An exposed β-strand edge poses a double problem: its backbone needs hydrogen-bond partners, while the side chains around it need a complementary surface. In this target, a DUF1016 family protein from Chloroflexota, such a strand carried large aromatic rings beside a hydrophobic patch rimmed with charges. All structures and binding effects described here were computed rather than measured.

The target sequence was: MVPQIKKRSVGIRYRTEAGEIDILCLDSDNNFVVIELKRNKAPDKVVAQTDRYIAWVKENLAQPNQQVRGLIIAKSLDNHLAYTLSQRQNIAFWAYSWHLRFDKNIVQSELVKSTAADVNSEDTTNTK

The starting 64-residue minibinder was: QNVYEFRIENLNDGESAAFVFSSDGDSEKLEERALILFAILIEQGMTLEEAAKKIEEIFKKIYQ

Predicted starting complex, target first:
């Protein structure tokens, strides 16, 4: 049971006839987690997509003593999806952001150049 | 080097974490790697804070 599941079920971009699961893994309690990653606002269909993968894993991989749950990670969740997810205790949602910050060292480097005689000690002038 | 900020929040309980990282690397690849590592580390038992620190350490070793 356990060796067969570990050999077949844990992976990134796990392909099934129900679709491609972004991440399928086992948690510390040996239960399956279906993880969907979106780099934008959560699309309207993501809950149905996650449900479909949970059902497939329950039917094809999970043993009777294993649970299957979902996790959606996206940049935002609108109110109607939040209400939909409130009815699904087996699917969690994490919101994330990833931002390029502006380069404060360019502004600081400009100031230092205008007040100092020597230039070559600045770290930010070597970023390329 | 570009400076990136990653923030993440579990909307079910409000737990959150963040890290800041400087790299010459491809922003889209770094973003994907951070997401994948967060997902795996959390589901294997780390808190969001522990996972953020671990990912920051991994990124420093690989990209510094």
């Amino acid at each position: 049971m356990v060796p067969q599941i570990k050999k077949r079920s844990v992976g990134i971009r796990y392909r099934t006839e129900a679709g491609e699961i972004d991440i399928l893994c086992l948690d510390s309690d040996n239960n399956f987690v279906v993880i969907e990653l979106k780099r934008n606002k959560a699309p309207d269909k993501v809950v149905a997509q996650t449900d479909r993968y949970i059902a497939w894993v329950k039917e094809n991989l999970a043993q009777p003593n294993q649970q299957v749950r979902g996790l959606i990670i996206a940049k935002s969740l609108d109110n109607h999806l939040a209400y939909t997810l409130s009815q699904r205790q087996n699917i969690a949602f994490w919101a994330y952001s990833w931002h390029l910050r502006f380069d404060k060292n360019i502004v600081q480097s400009e100031l230092v150049k205008s007040t100092a005689a020597d230039v070559n000690s600045e770290d930010t002038t070597n970023t390329k | 080097q570009n400076v990136y900020e990653f923030r993440i929040e579990n909307l079910n309980d409000g737990e959150s974490a963040a890290f800041v990282f400087s790299s010459d690397g491809d922003s889209e690849k770094l973003e994907e790697r951070a997401l994948i590592l967060f997902a795996i580390l959390i589901e294997q038992g780390m808190t969001l804070e522990e996972a953020a620190k671990k990912i920051e350490e991994i990124f420093k070793k690989i990209y510094q």

The binder paired its first strand with the target's edge and laid its first helix across the neighbouring sheet. Each step changed binder residues in the working design, the best found up to that point.

The first step combined E5Q, E9Y, V20A and E31Y. E5 and E9 had paired with the backbone of target H99 and A95, and V20 had grazed target R101. E31 had formed salt bridges with target R39 and K75 and touched target Y96 and W98. Predicted binding strength seemed far lower than for the working design, and no reliable binding geometry emerged. Losing the salt bridges was a plausible cause, though not an isolated one.

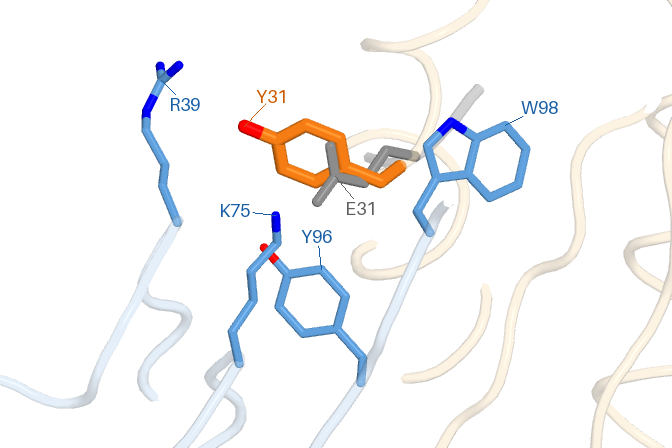
E31Y is shown with the old side chain in gray, the new one in orange, and target R39, K75, Y96 and W98 in blue. Dashes in these pictures mark polar contacts in a single prediction; the text goes by what most predictions agree on, which may be fewer bonds.

E9K reversed the charge of a residue paired with target A95. Next to the working design, the variant was predicted to bind about equally well. Lysine kept the backbone hydrogen bond, suggesting that the side chain mattered little here. The change was set aside.

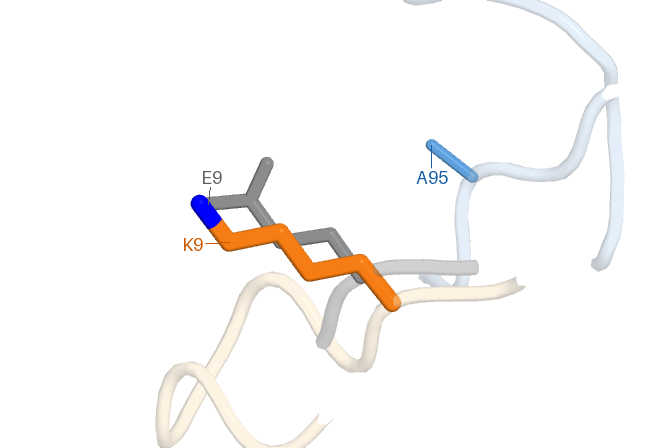
E9K is shown beside target A95.

N2Q, N10P, E32L and A39V came together. N2, N10 and A39 had rested on target L100, W94 and I35, respectively, while E32 had brushed target R39. This binder fell far short of the working design in predicted binding and could not be placed with confidence. Proline, lacking an amide hydrogen, may have disturbed the pairing strand.

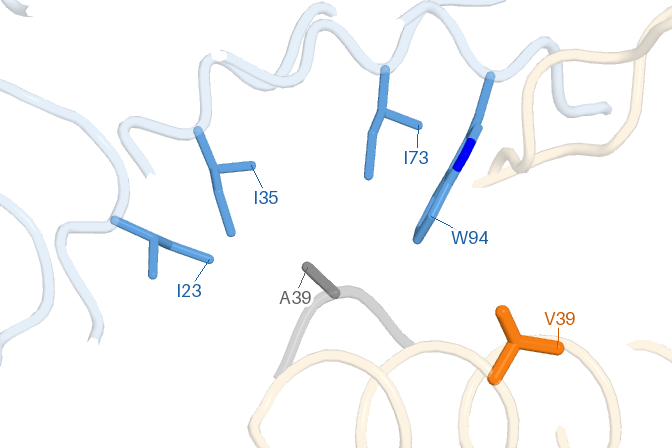
A39V, overlaid on the earlier pose, appears among target I23, I35, I73 and W94.

The next step made F6P, L30I, L35H and Q44N. F6, L30 and L35 had together covered target Y96 and W98, and Q44 had skimmed target S28. Under these changes, computed affinity dropped steeply, leaving no dependable model of the complex. A distorted strand or poorer cover for the rings could have been responsible.

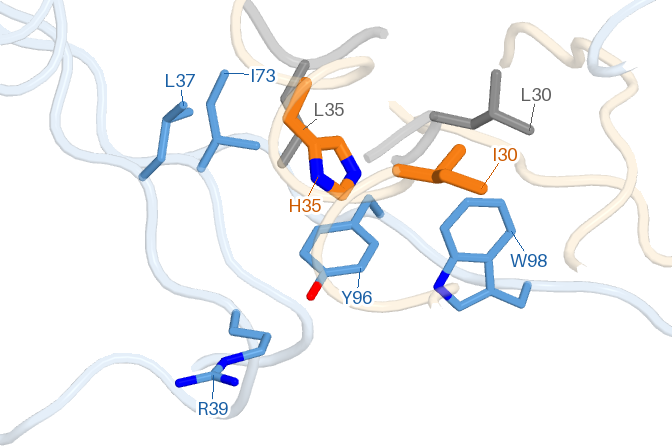
L35H and L30I are shown with target L37, R39, I73, Y96 and W98.

N10D put a charge on a residue lying against target W94. Predicted binding strength seemed lower than for the working design. Aspartate gained a hydrogen bond to that ring, but binder A39 lost target I35, and binder E43 lost target V33 and R69. Those losses may have outweighed the new contacts.

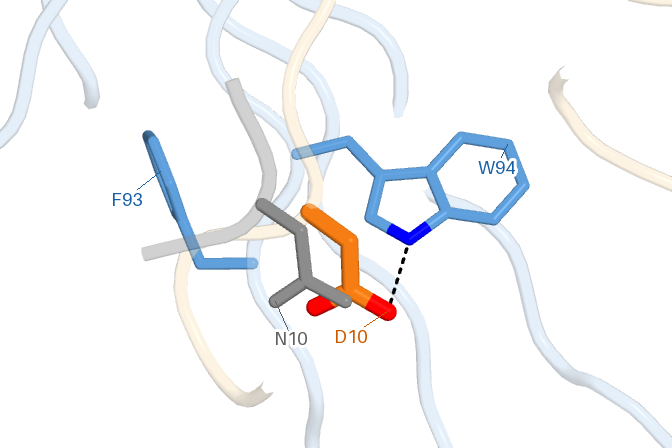
N10D is shown near target F93 and W94.

E5F, A39Q, E43D and Q44N followed. E5 had paired with target H99, A39 had touched target I35, E43 had reached target C25, V33 and R69, and Q44 had lain near target S28. Next to the working design, the variant was predicted to bind far worse, with no trustworthy placement. Glutamine may have been too large and polar for alanine's niche, although its share was unknown.

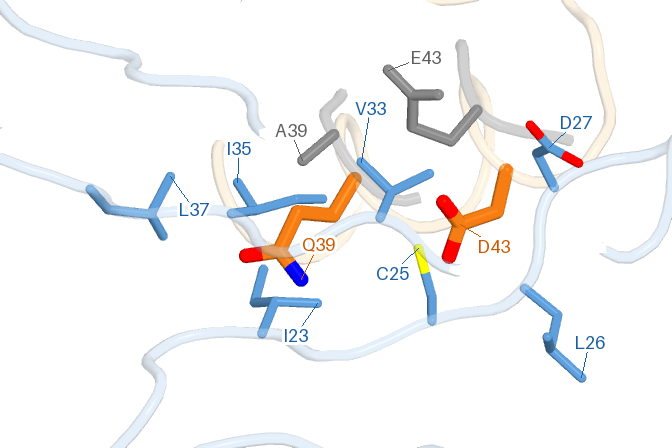
E43D and A39Q, overlaid on the earlier pose, appear with target I23, C25, D27, V33 and I35.

E32D shortened a side chain that had only just reached target R39. This binder roughly matched the working design in modelled binding and was not kept. Aspartate formed a salt bridge with that arginine, perhaps worth little because ion pairs must compete with water.

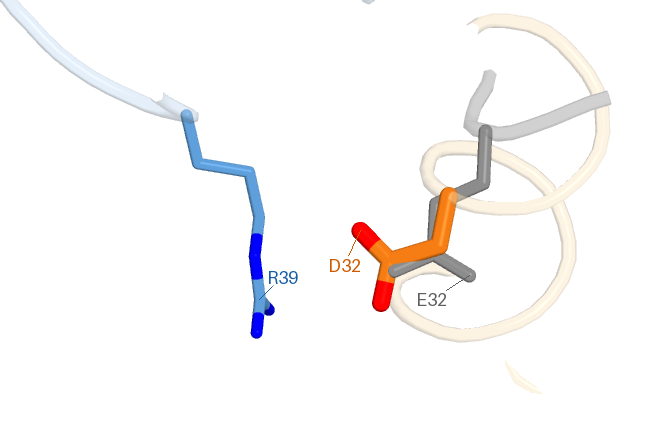
E32D is shown beside target R39.

E28V replaced a glutamate that had leaned on target R39 and formed a salt bridge with it. Under this change, expected affinity moved downward. Valine made no lasting target contact, so the lost interaction probably accounted for the decline.

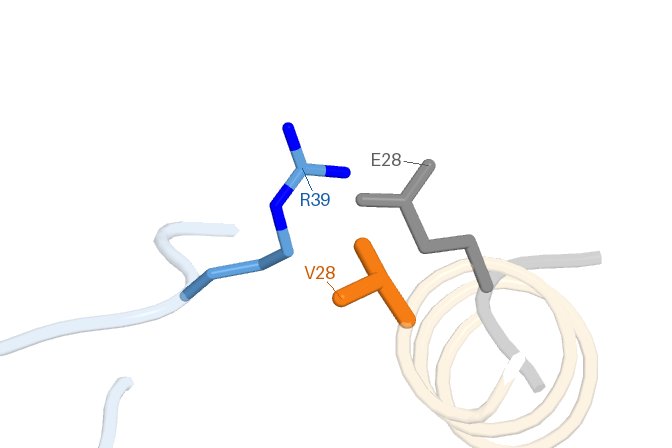
E28V is shown beside target R39.

E43Q neutralized a residue that had rested on target C25 and V33, bridged to target R69 and sat near the like charge of target D27. Predicted binding strength seemed higher than for the working design, and the change was carried forward. Glutamine hydrogen-bonded to target R69, kept the backbone bond to target S28, and also settled against target D27 and I35. Elsewhere, binder E32 gained a salt bridge with target R13. The amide probably relieved repulsion while preserving reach and polarity.

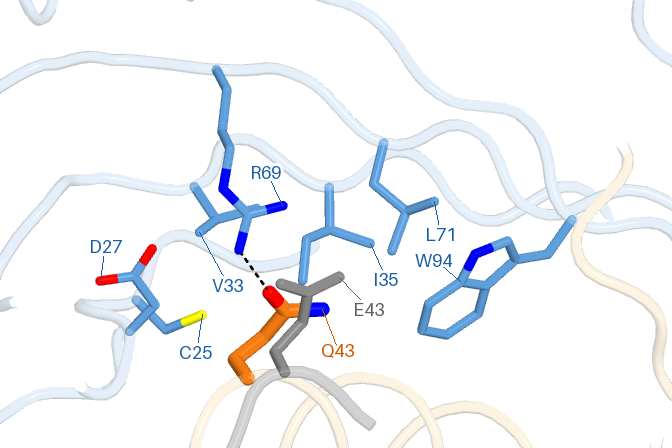
E43Q is shown among target C25, D27, V33, I35 and R69.

N12S, S27A, E28L and I40E were made together. N12 and S27 had hydrogen-bonded to target F93 and W98, E28 had bridged to target R39, and I40 had touched target V10. Next to the working design, the variant was predicted to bind worse. S12 and L28 held no persistent contacts, while A27 and E40 merely grazed the target, so several losses may have added up.

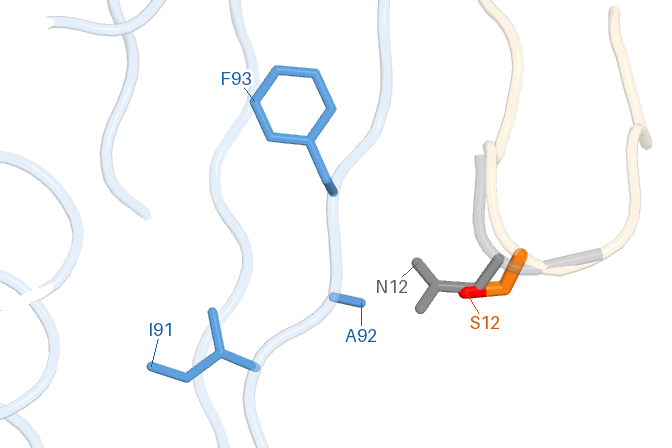
N12S is shown near target I91, A92 and F93.

R7S and E9R altered residues paired with the backbone of target S97 and A95. This binder about equalled the working design in computed binding, and the pair was not adopted. Both backbone bonds survived, S7 added a hydrogen bond to target S97, and binder F21 met target W98. The contacts did not explain the absence of a gain.

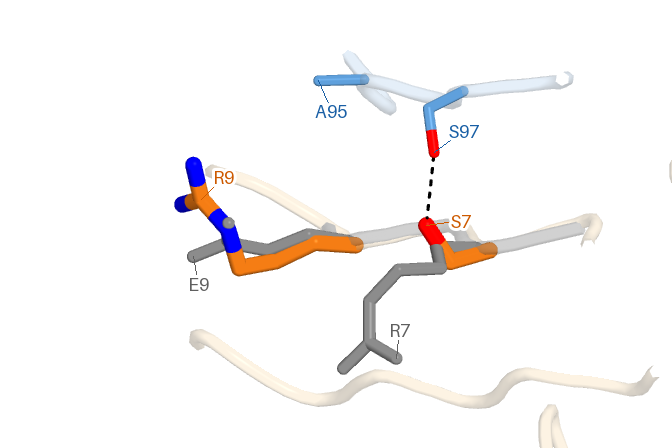
R7S and E9R are shown opposite target S97 and A95.

E5M replaced a glutamate whose side chain, in the working design, hydrogen-bonded to target H99 and formed a salt bridge with target R101. Under this change, predicted affinity fell. Methionine kept the backbone pairing and touched the arginine but lost those polar bonds, suggesting that a long, oily side chain suited this spot poorly.

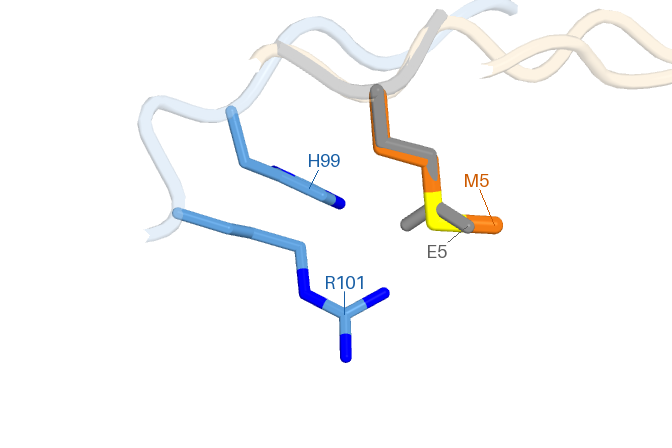
E5M is shown with target H99 and R101.

Another step joined E9L, N10I, E31G and I36E. E9 had paired with target A95, N10 and I36 had touched target W94 and I23, and E31 had engaged target R39, K75, Y96 and W98. Predicted binding strength seemed far lower than for the working design, and the geometry was left uncertain. Stripping away a well-connected side chain and placing charge on a hydrophobic surface were both likely liabilities.

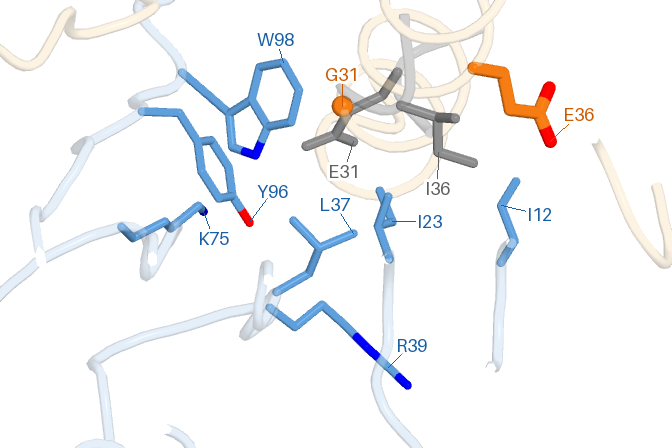
E31G and I36E appear with target I12, I23, R39, K75, Y96 and W98.

Y4F, R7S, L48M and K60E came next. Y4 had lain against target W98 and L100, and R7 had paired with target S97, whereas L48 and K60 had lacked stable target contacts. Next to the working design, the variant was predicted to bind better, and all four changes were kept. F4 retained tyrosine's partners, S7 added a hydrogen bond to target S97, M48 reached target W94, and binder F21 met target W98. Fuller cover of the tryptophans may have helped, but no single change could be credited.

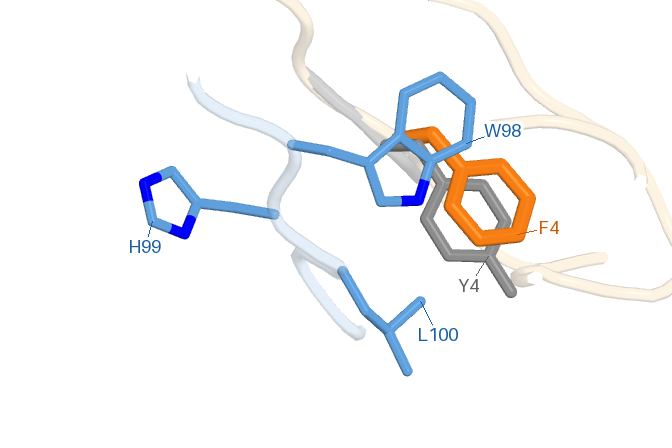
Y4F, with the old binder overlaid on the new pose, appears beside target W98, H99 and L100.

E5S and I42V shortened two side chains. E5 had paired with target H99 and touched target R101, and I42 had rested on target W94. This binder outperformed the working design in modelled binding, and both changes were carried forward. The smaller residues kept those contacts. Binder A34 gained target W98, while binder A39 and Q43 lost target I35 and D27, respectively. The helix may have settled differently, but the contacts offered no clear explanation.

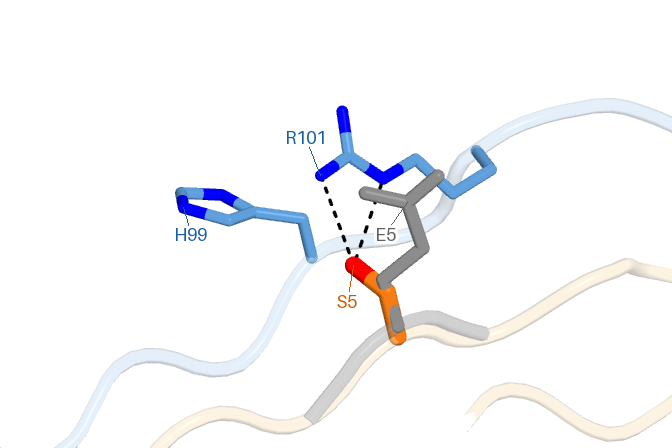
E5S is shown with target H99 and R101.

I40L reshaped a side chain lying on target V10. Under this change, computed affinity hardly moved, and isoleucine stayed. Leucine touched target C25 instead, apparently an even hydrophobic trade, while binder E28 exchanged its salt bridge with target R39 for a backbone hydrogen bond.

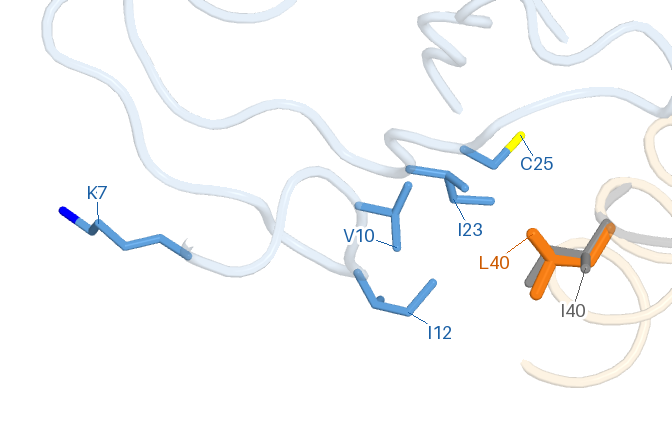
I40L is shown among target V10, I12, I23 and C25.

Q1S, S5E, S22E and Q64N were then combined. Q1 had brushed target D103, S5 had met target H99 and R101, and S22 and Q64 had had no regular target partners. Predicted binding strength seemed level with the working design, which was retained. E22 formed a salt bridge with target K104, while E5 kept only its backbone bond, so gains and losses may have cancelled.

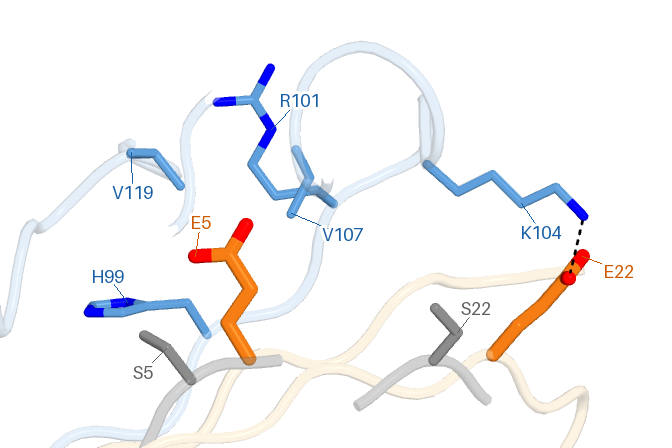
S5E and S22E appear with target H99, R101 and K104.

V3L, S7E, I8R and S27D were introduced together. V3 and S7 had paired with target R101 and S97, I8 had nestled against target W94 and Y96, and S27 had hydrogen-bonded to target W98. Next to the working design, the variant was predicted to bind far worse, and no credible complex emerged. Burying arginine's charge in place of I8 was one possible cause.

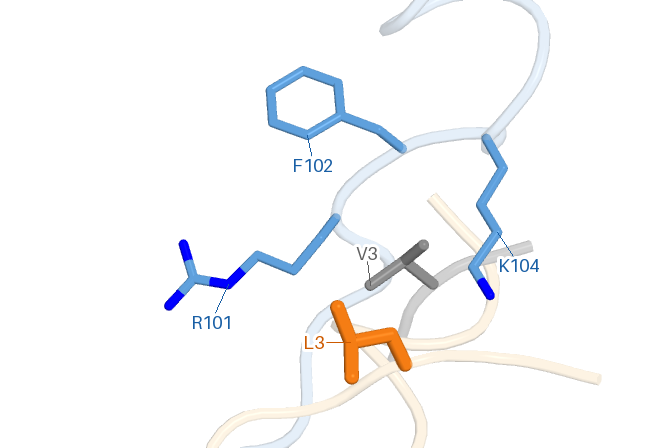
V3L, overlaid on the earlier pose, appears with target R101, F102 and K104.

The best design overall carried Y4F, E5S, R7S, I42V, E43Q, L48M and K60E. It was predicted to bind far better than the start, with a confidently modelled interface.

Its sequence was: QNVFSFSIENLNDGESAAFVFSSDGDSEKLEERALILFAILVQQGMTMEEAAKKIEEIFEKIYQ

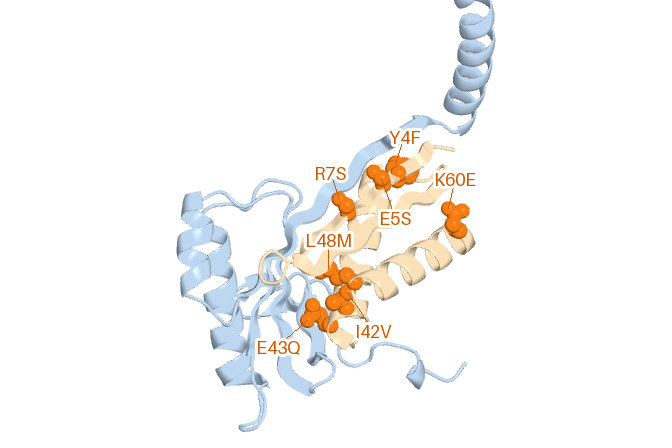
The final complex is shown with the target in pale blue, the binder in pale orange, and side chains that differ from the start as orange spheres.

The predictions favored a binder whose residues 3, 5, 7, 9 and 11 paired with the target backbone from R101 to F93. Serine suited positions 5 and 7, and position 9 tolerated either charge. They also favored hydrophobic cover for target W94, Y96 and W98, supplied by binder F4, F6, I8 and F21 on the strands and L30, A34, L35, F38, V42 and M48 on the helices. At the rim, the preferred pattern was acidic side chains at binder positions 28 and 31, facing target R39 and K75, and a neutral amide at 43, near target D27 and R69.

Changes to avoid included N10D, E5M and E28V, each predicted to weaken binding on its own. Less certainly, because these came in groups, the predictions disfavored proline in the pairing strand, loss of binder E31, and charge at the hydrophobic binder positions 8 and 36.